Mutating a helical minibinder against CopC

The starting design is a 77-residue minibinder that lays two helices against its target, the periplasmic copper homeostasis protein CopC from Alphaproteobacteria.

Target sequence: MRRVFVSAAAALLVVAGAANAHPKLVSATPATNATVAKPARVTLRFSEKLMPKFSGADLMMTGMNGMKHAPMKVASAATVAPDGRTLVITPKSPLGAGTYSVAWHVVSADTHRITGNHAFAVK

Starting design: SIEAALEEAIDWRGELQGMVLREMRKDQRDLRENPSLTPAERAQARADYQQLAELMPVVVRQRQAYIAALRAYRAAQ

Predicted complex (target, then binder):
Amino acid sequence: MRRVFVSAAAALLVVAGAANAHPKLVSATPATNATVAKPARVTLRFSEKLMPKFSGADLMMTGMNGMKHAPMKVASAATVAPDGRTLVITPKSPLGAGTYSVAWHVVSADTHRITGNHAFAVK
Amino acid sequence: SIEAALEEAIDWRGELQGMVLREMRKDQRDLRENPSLTPAERAQARADYQQLAELMPVVVRQRQAYIAALRAYRAAQ
Repeated sequence: MRRVFVSAAAALLVVAGAANAHPKLVSATPATNATVAKPARVTLRFSEKLMPKFSGADLMMTGMNGMKHAPMKVASAATVAPDGRTLVITPKSPLGAGTYSVAWHVVSADTHRITGNHAFAVK
Repeated sequence: SIEAALEEAIDWRGELQGMVLREMRKDQRDLRENPSLTPAERAQARADYQQLAELMPVVVRQRQAYIAALRAYRAAQ
């Protein structure tokens, strides 16, 4: 009974710690669903330090001429900035007018993983 | 559920262990077999390997703690 109680309490503390340590997207440029002219890069800032080797993103074009289409991969590079918290997605060529989504995945320094999408438009 | 959250934490740490090992092996191959590395790139690969080597026991211990917690949780049910 007492050993089971101590073990159950330890299990709850471990689970609570895992849930509370999730990295979160705290800001982005371009802003979510913003329309911008010729952005040089996309930046995604997170609440926790990231592991560069295990964090990344793909940039997709999702529409053109006011029409959506199936996501098409756009050549880009994703790196973690010197602050350790910002994922920077740099297109290899200037982005044309259209709608875009960044499919990102990050692993925090304390080993938590999250994924998400970030949408914007280019005029 | 608590059980599903513990299972996910265990599974992810197992996946992360594999990812860390693959990156360490890549660094070792670069240092041993890549004649094109500059001195700066060699220094970076060594530092990267060391950081990954320090990370590995942390992930292993985390996974072991989650396994123990899952066993304790199941025994209490």

The binder's first helix runs past target residues Val107, Thr111 and Arg113 and on to Lys53 and Phe54. Its second helix returns past the target's Lys53, Met51 and Thr111, and ends alongside a helical stretch near the target's N-terminus. All structures and binding outcomes here are computed, and none has been checked by experiment. Each variant is compared with the template, meaning the best design so far, from which it is made.

1. Q: What is the predicted binding verdict on Glu15 to Trp, in the binder's first helix? A: Unfavorable: binding is modelled as weaker. Glu15 forms a salt bridge with the target's Arg113, whereas the uncharged tryptophan finds no lasting partner. Binder Gln62 also loses its hydrogen bond to target Thr111, so the cost may reflect both losses. Glu15 stays.

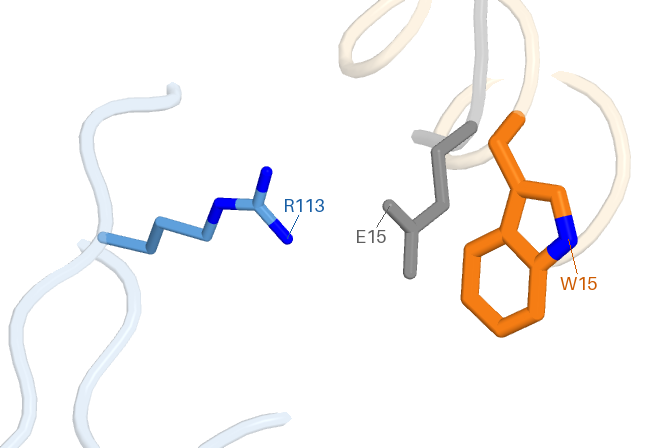
Glu15 to Trp beside target Arg113, with the old side chain in gray, the new one in orange and the target in blue. The close-ups each come from a single predicted structure, whose polar contacts are dashed; the text goes by what most predictions agree on, which may be fewer bonds.

2. Q: Is the Leu52 to Glu variant, altered in the second helix, predicted to bind more strongly? A: No, it appears comparable. Leucine rests against the target's Lys53 and Phe54. Glutamate gives up that packing for a salt bridge to Lys53, and binder Asp27 gains one too. Charge pairing seems to offset the lost nonpolar contact, and the template keeps leucine.

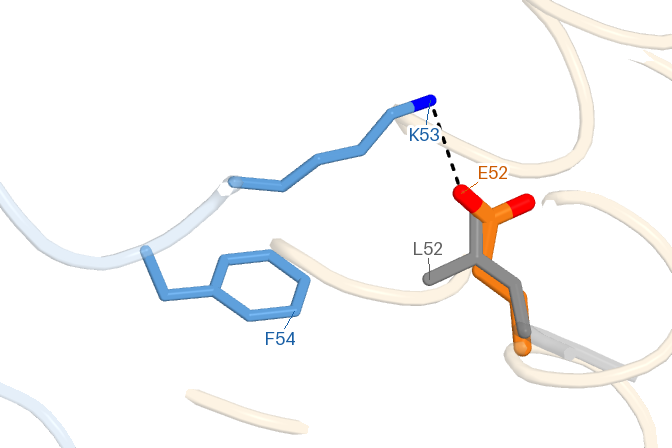
Leu52 to Glu, with target Lys53 and Phe54.

3. Q: How does Trp12 to Phe, in the first helix, change predicted affinity? A: It probably lowers it. Both rings lie against the target's Val107 and Arg113, but phenylalanine lacks the indole NH, and the hydrogen bond to the backbone of target Thr111 disappears. That is a plausible cause, although binder Leu52 also loses contact with target Lys53. Trp12 stays.

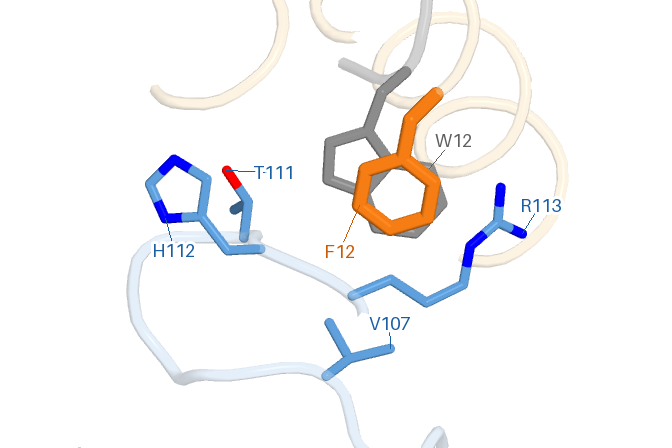
Trp12 to Phe among target Val107, Thr111, His112 and Arg113.

4. Q: Is Gln62 to His, in the second helix, likely to strengthen binding? A: Yes, stronger binding is predicted. Glutamine touches the target's Thr111 and hydrogen-bonds to it. Histidine does the same, while also settling against target Asp110 and hydrogen-bonding to its backbone. Binder Arg13 gains packing against Thr111 as well. A rigid ring with polar nitrogens appears to suit this target loop, and the variant becomes the template.

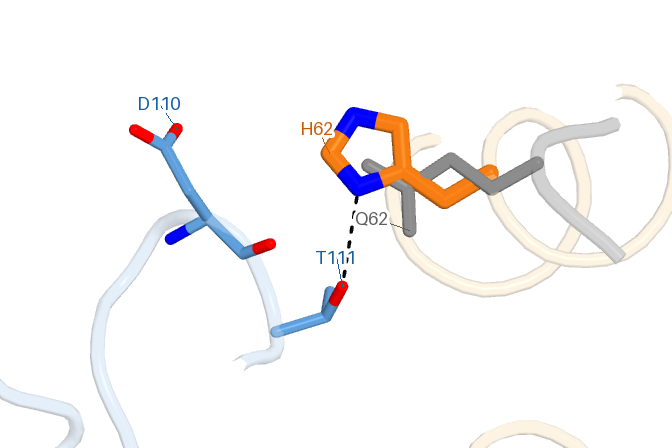
Gln62 to His, with target Asp110 and Thr111.

5. Q: What does Ala76 to Ser, at the end of the second helix, do to binding? A: It leaves computed binding about the same. Alanine only grazes the target's Val4, and serine makes no persistent contact, so there seems little to lose. The mutation is not kept.

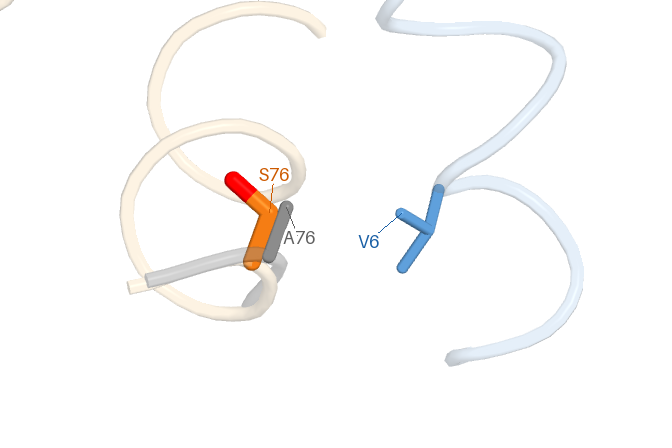
Ala76 to Ser near target Val6, with the old binder laid onto the new pose.

6. Q: Relative to the template, is the Trp12 to Leu variant a tighter or a looser binder? A: Much looser, by prediction. The variant cannot be placed reliably on the target, so its contacts are unknown. Leucine offers neither a broad ring for the target's Val107 and Arg113 nor a side-chain donor for the Thr111 backbone. Alongside the phenylalanine result, this suggests that both features matter. Tryptophan is retained.

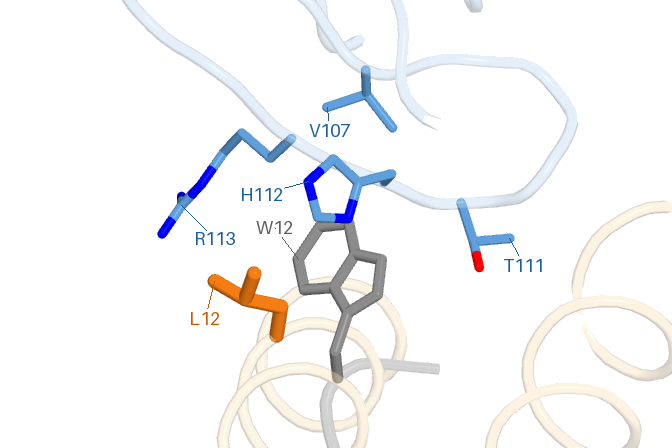
Trp12 to Leu, with target Val107, Thr111, His112 and Arg113.

7. Q: What is the verdict on Ala72 to Arg, late in the second helix? A: Indifferent: no real change in binding is predicted. Alanine sits against the target's Ser7, while the long, charged arginine only brushes it and finds no salt bridge. The template is unchanged.

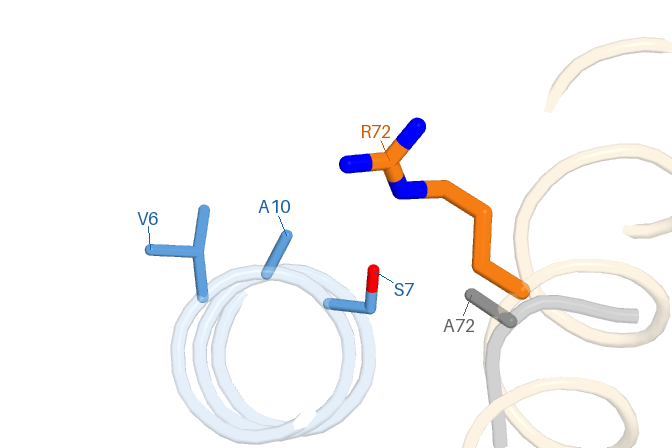
Ala72 to Arg near target Val6, Ser7 and Ala10.

8. Q: Is the Tyr66 to Met variant predicted to bind more strongly? A: No, it appears to bind more weakly. From the second helix, tyrosine spans the target's Val14 and Ala18, while methionine reaches only Val14. A broad ring probably covers this nonpolar patch better than a slender, flexible chain. Tyr66 stays.

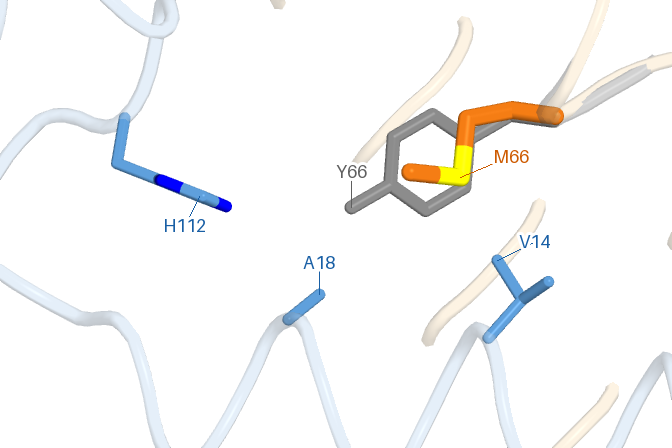
Tyr66 to Met, with target Val14, Ala18 and His112.

9. Q: How does Val20 to Trp, in the first helix, change affinity? A: It is predicted to lower it sharply. Valine nestles against the target's Phe54, and with tryptophan no trustworthy bound arrangement emerges. The large ring may simply not fit, though there are no contacts to confirm that. The mutation is dropped.

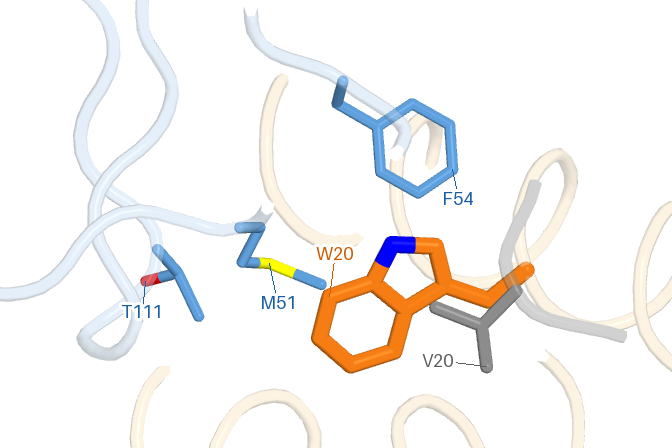
Val20 to Trp, with target Met51, Phe54 and Thr111.

10. Q: Is Glu8 to Asp, in the first helix, likely to strengthen binding? A: No, it is predicted to be neutral. In the template, Glu8 forms a salt bridge with the target's Arg113, which the shorter aspartate does not maintain. This bridge seems dispensable, perhaps because binder Glu15 can pair with the same arginine. Glu8 remains.

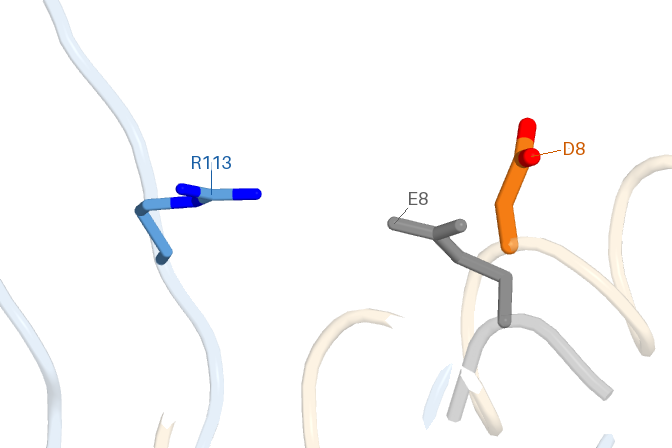
Glu8 to Asp beside target Arg113.

11. Q: What does Val59 to Leu, in the second helix, do to binding? A: It severely impairs modelled binding. Valine just reaches the target's Thr111, and leucine makes fuller contact. However, binder Arg13 stops packing against that threonine, and binder His62 against both it and target Asp110. The larger side chain probably crowds its neighbors off the loop. Val59 stays.

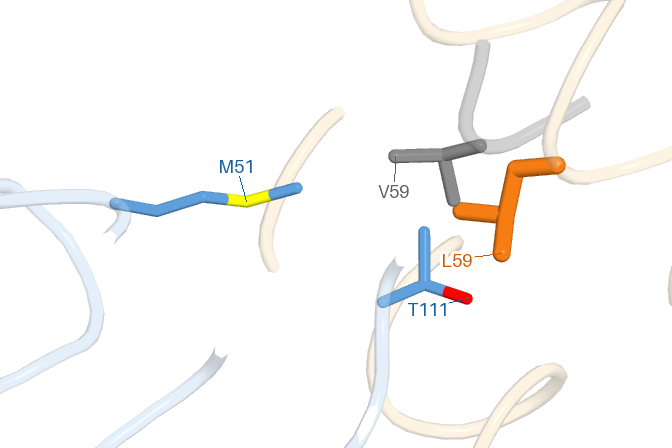
Val59 to Leu, with target Met51 and Thr111.

12. Q: Relative to the template, is the Ala72 to Glu variant tighter or looser? A: Neither; predicted affinity roughly matches. Like arginine, glutamate reduces alanine's contact with target Ser7 to a light touch. Since either charge is tolerated, this position probably contributes little. The template keeps alanine.

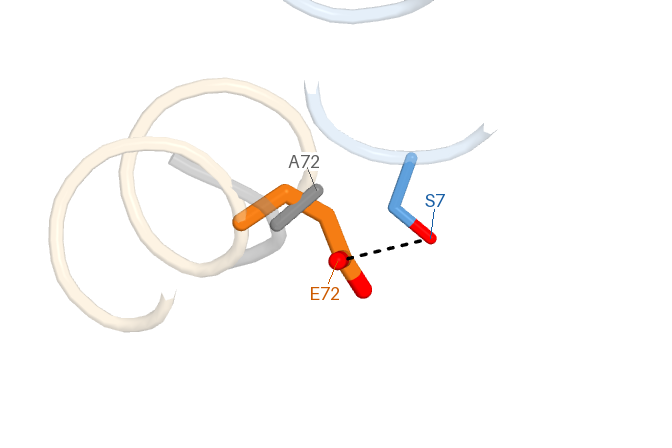
Ala72 to Glu beside target Ser7.

13. Q: What is the verdict on Arg13 to Asn, in the first helix? A: Unfavorable: weaker binding is expected. Arginine lies against the target's Thr111 and hydrogen-bonds to its backbone, its side chain and neighboring His112. Asparagine keeps only the bond to the threonine side chain, and binder His62 loses its packing there too. The short amide presumably cannot match arginine's reach and supply of donors. Arg13 stays.

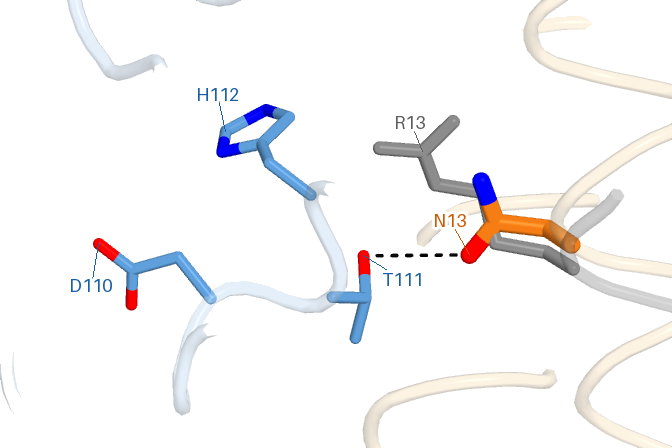
Arg13 to Asn, with target Asp110, Thr111 and His112.

14. Q: Is the Leu55 to Phe variant, altered in the second helix, predicted to bind more strongly? A: Yes, it appears to. Leucine meets only the target's Met51, whereas phenylalanine also reaches Phe54, Ala109 and Thr111, spanning two target loops. Binder Gln51 gains contact with Met51 too. This wider coverage apparently outweighs the packing lost between binder Arg13 and target Thr111, and between binder Glu23 and target Lys53. The variant becomes the template.

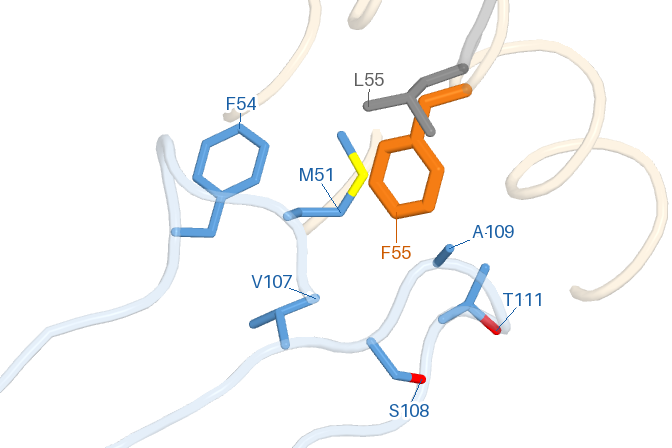
Leu55 to Phe among target Met51, Phe54, Ala109 and Thr111.

15. Q: How does Pro35 to Gly, in the loop joining the binder's helices, change affinity? A: It probably leaves it unchanged, according to the prediction. Glycine allows more backbone freedom, but neither residue holds a contact with the target. The mutation is not carried forward.

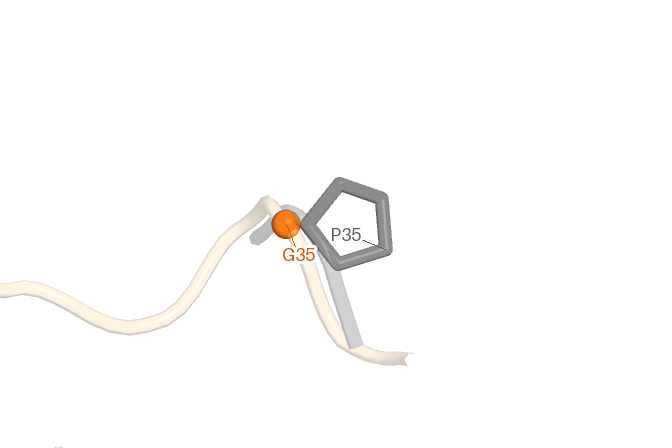
Pro35 to Gly, with no target residue near enough to draw.

16. Q: Is Val20 to Thr likely to strengthen binding? A: No, the computed effect is about neutral. Threonine resembles valine in shape but carries a hydroxyl, and its contact with the target's Phe54 is fainter. Set beside the tryptophan result, this suggests that size matters more here than a purely nonpolar surface. Valine remains.

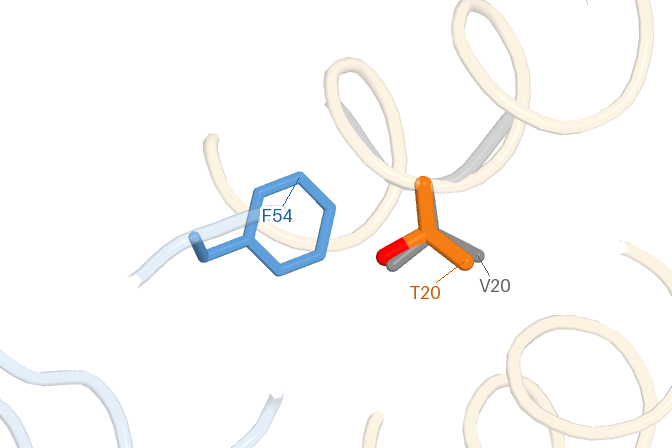
Val20 to Thr beside target Phe54.

The best design overall carries Gln62 to His and Leu55 to Phe. It is predicted to bind far better than the starting design, with a confidently modelled interface.

Final design: SIEAALEEAIDWRGELQGMVLREMRKDQRDLRENPSLTPAERAQARADYQQLAEFMPVVVRHRQAYIAALRAYRAAQ

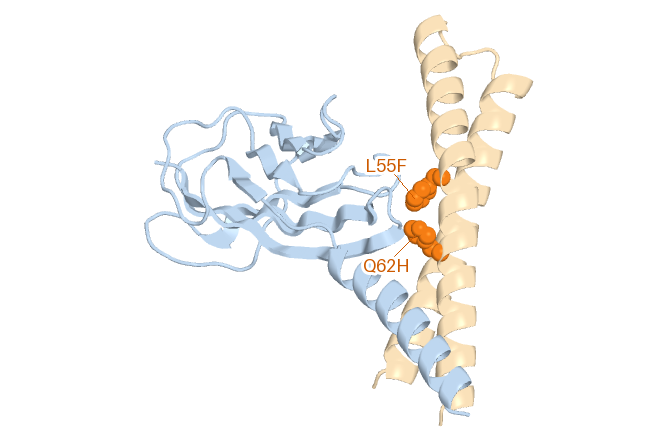
The whole final complex, with the target in pale blue, the binder in pale orange and the side chains that differ from the start as orange spheres.

What, then, does this target want from a binder? The predictions favor a network of hydrogen bonds around the target's Asp110 and Thr111, supplied by the binder's Trp12, Arg13 and His62: a broad ring with a donor, a long chain rich in donors and a compact polar ring. They also favor aromatic coverage, with binder Phe55 spanning target Met51, Phe54, Ala109 and Thr111, and binder Tyr66 over target Val14 and Ala18. The binder's Leu16, Met19, Val20 and Leu52 give target Phe54 nonpolar surroundings. Acidic binder residues face the target's basic ones, with Glu23, Asp27 and Asp48 at Lys53, and glutamate preferred to tryptophan at binder position 15, near Arg113.

The predictions argue against shrinking binder positions 12, 13 and 66, and against enlarging positions 20 and 59, where compact side chains seem to fit best. Mutations tried in the binder's connecting loop and near its C-terminus make little predicted difference.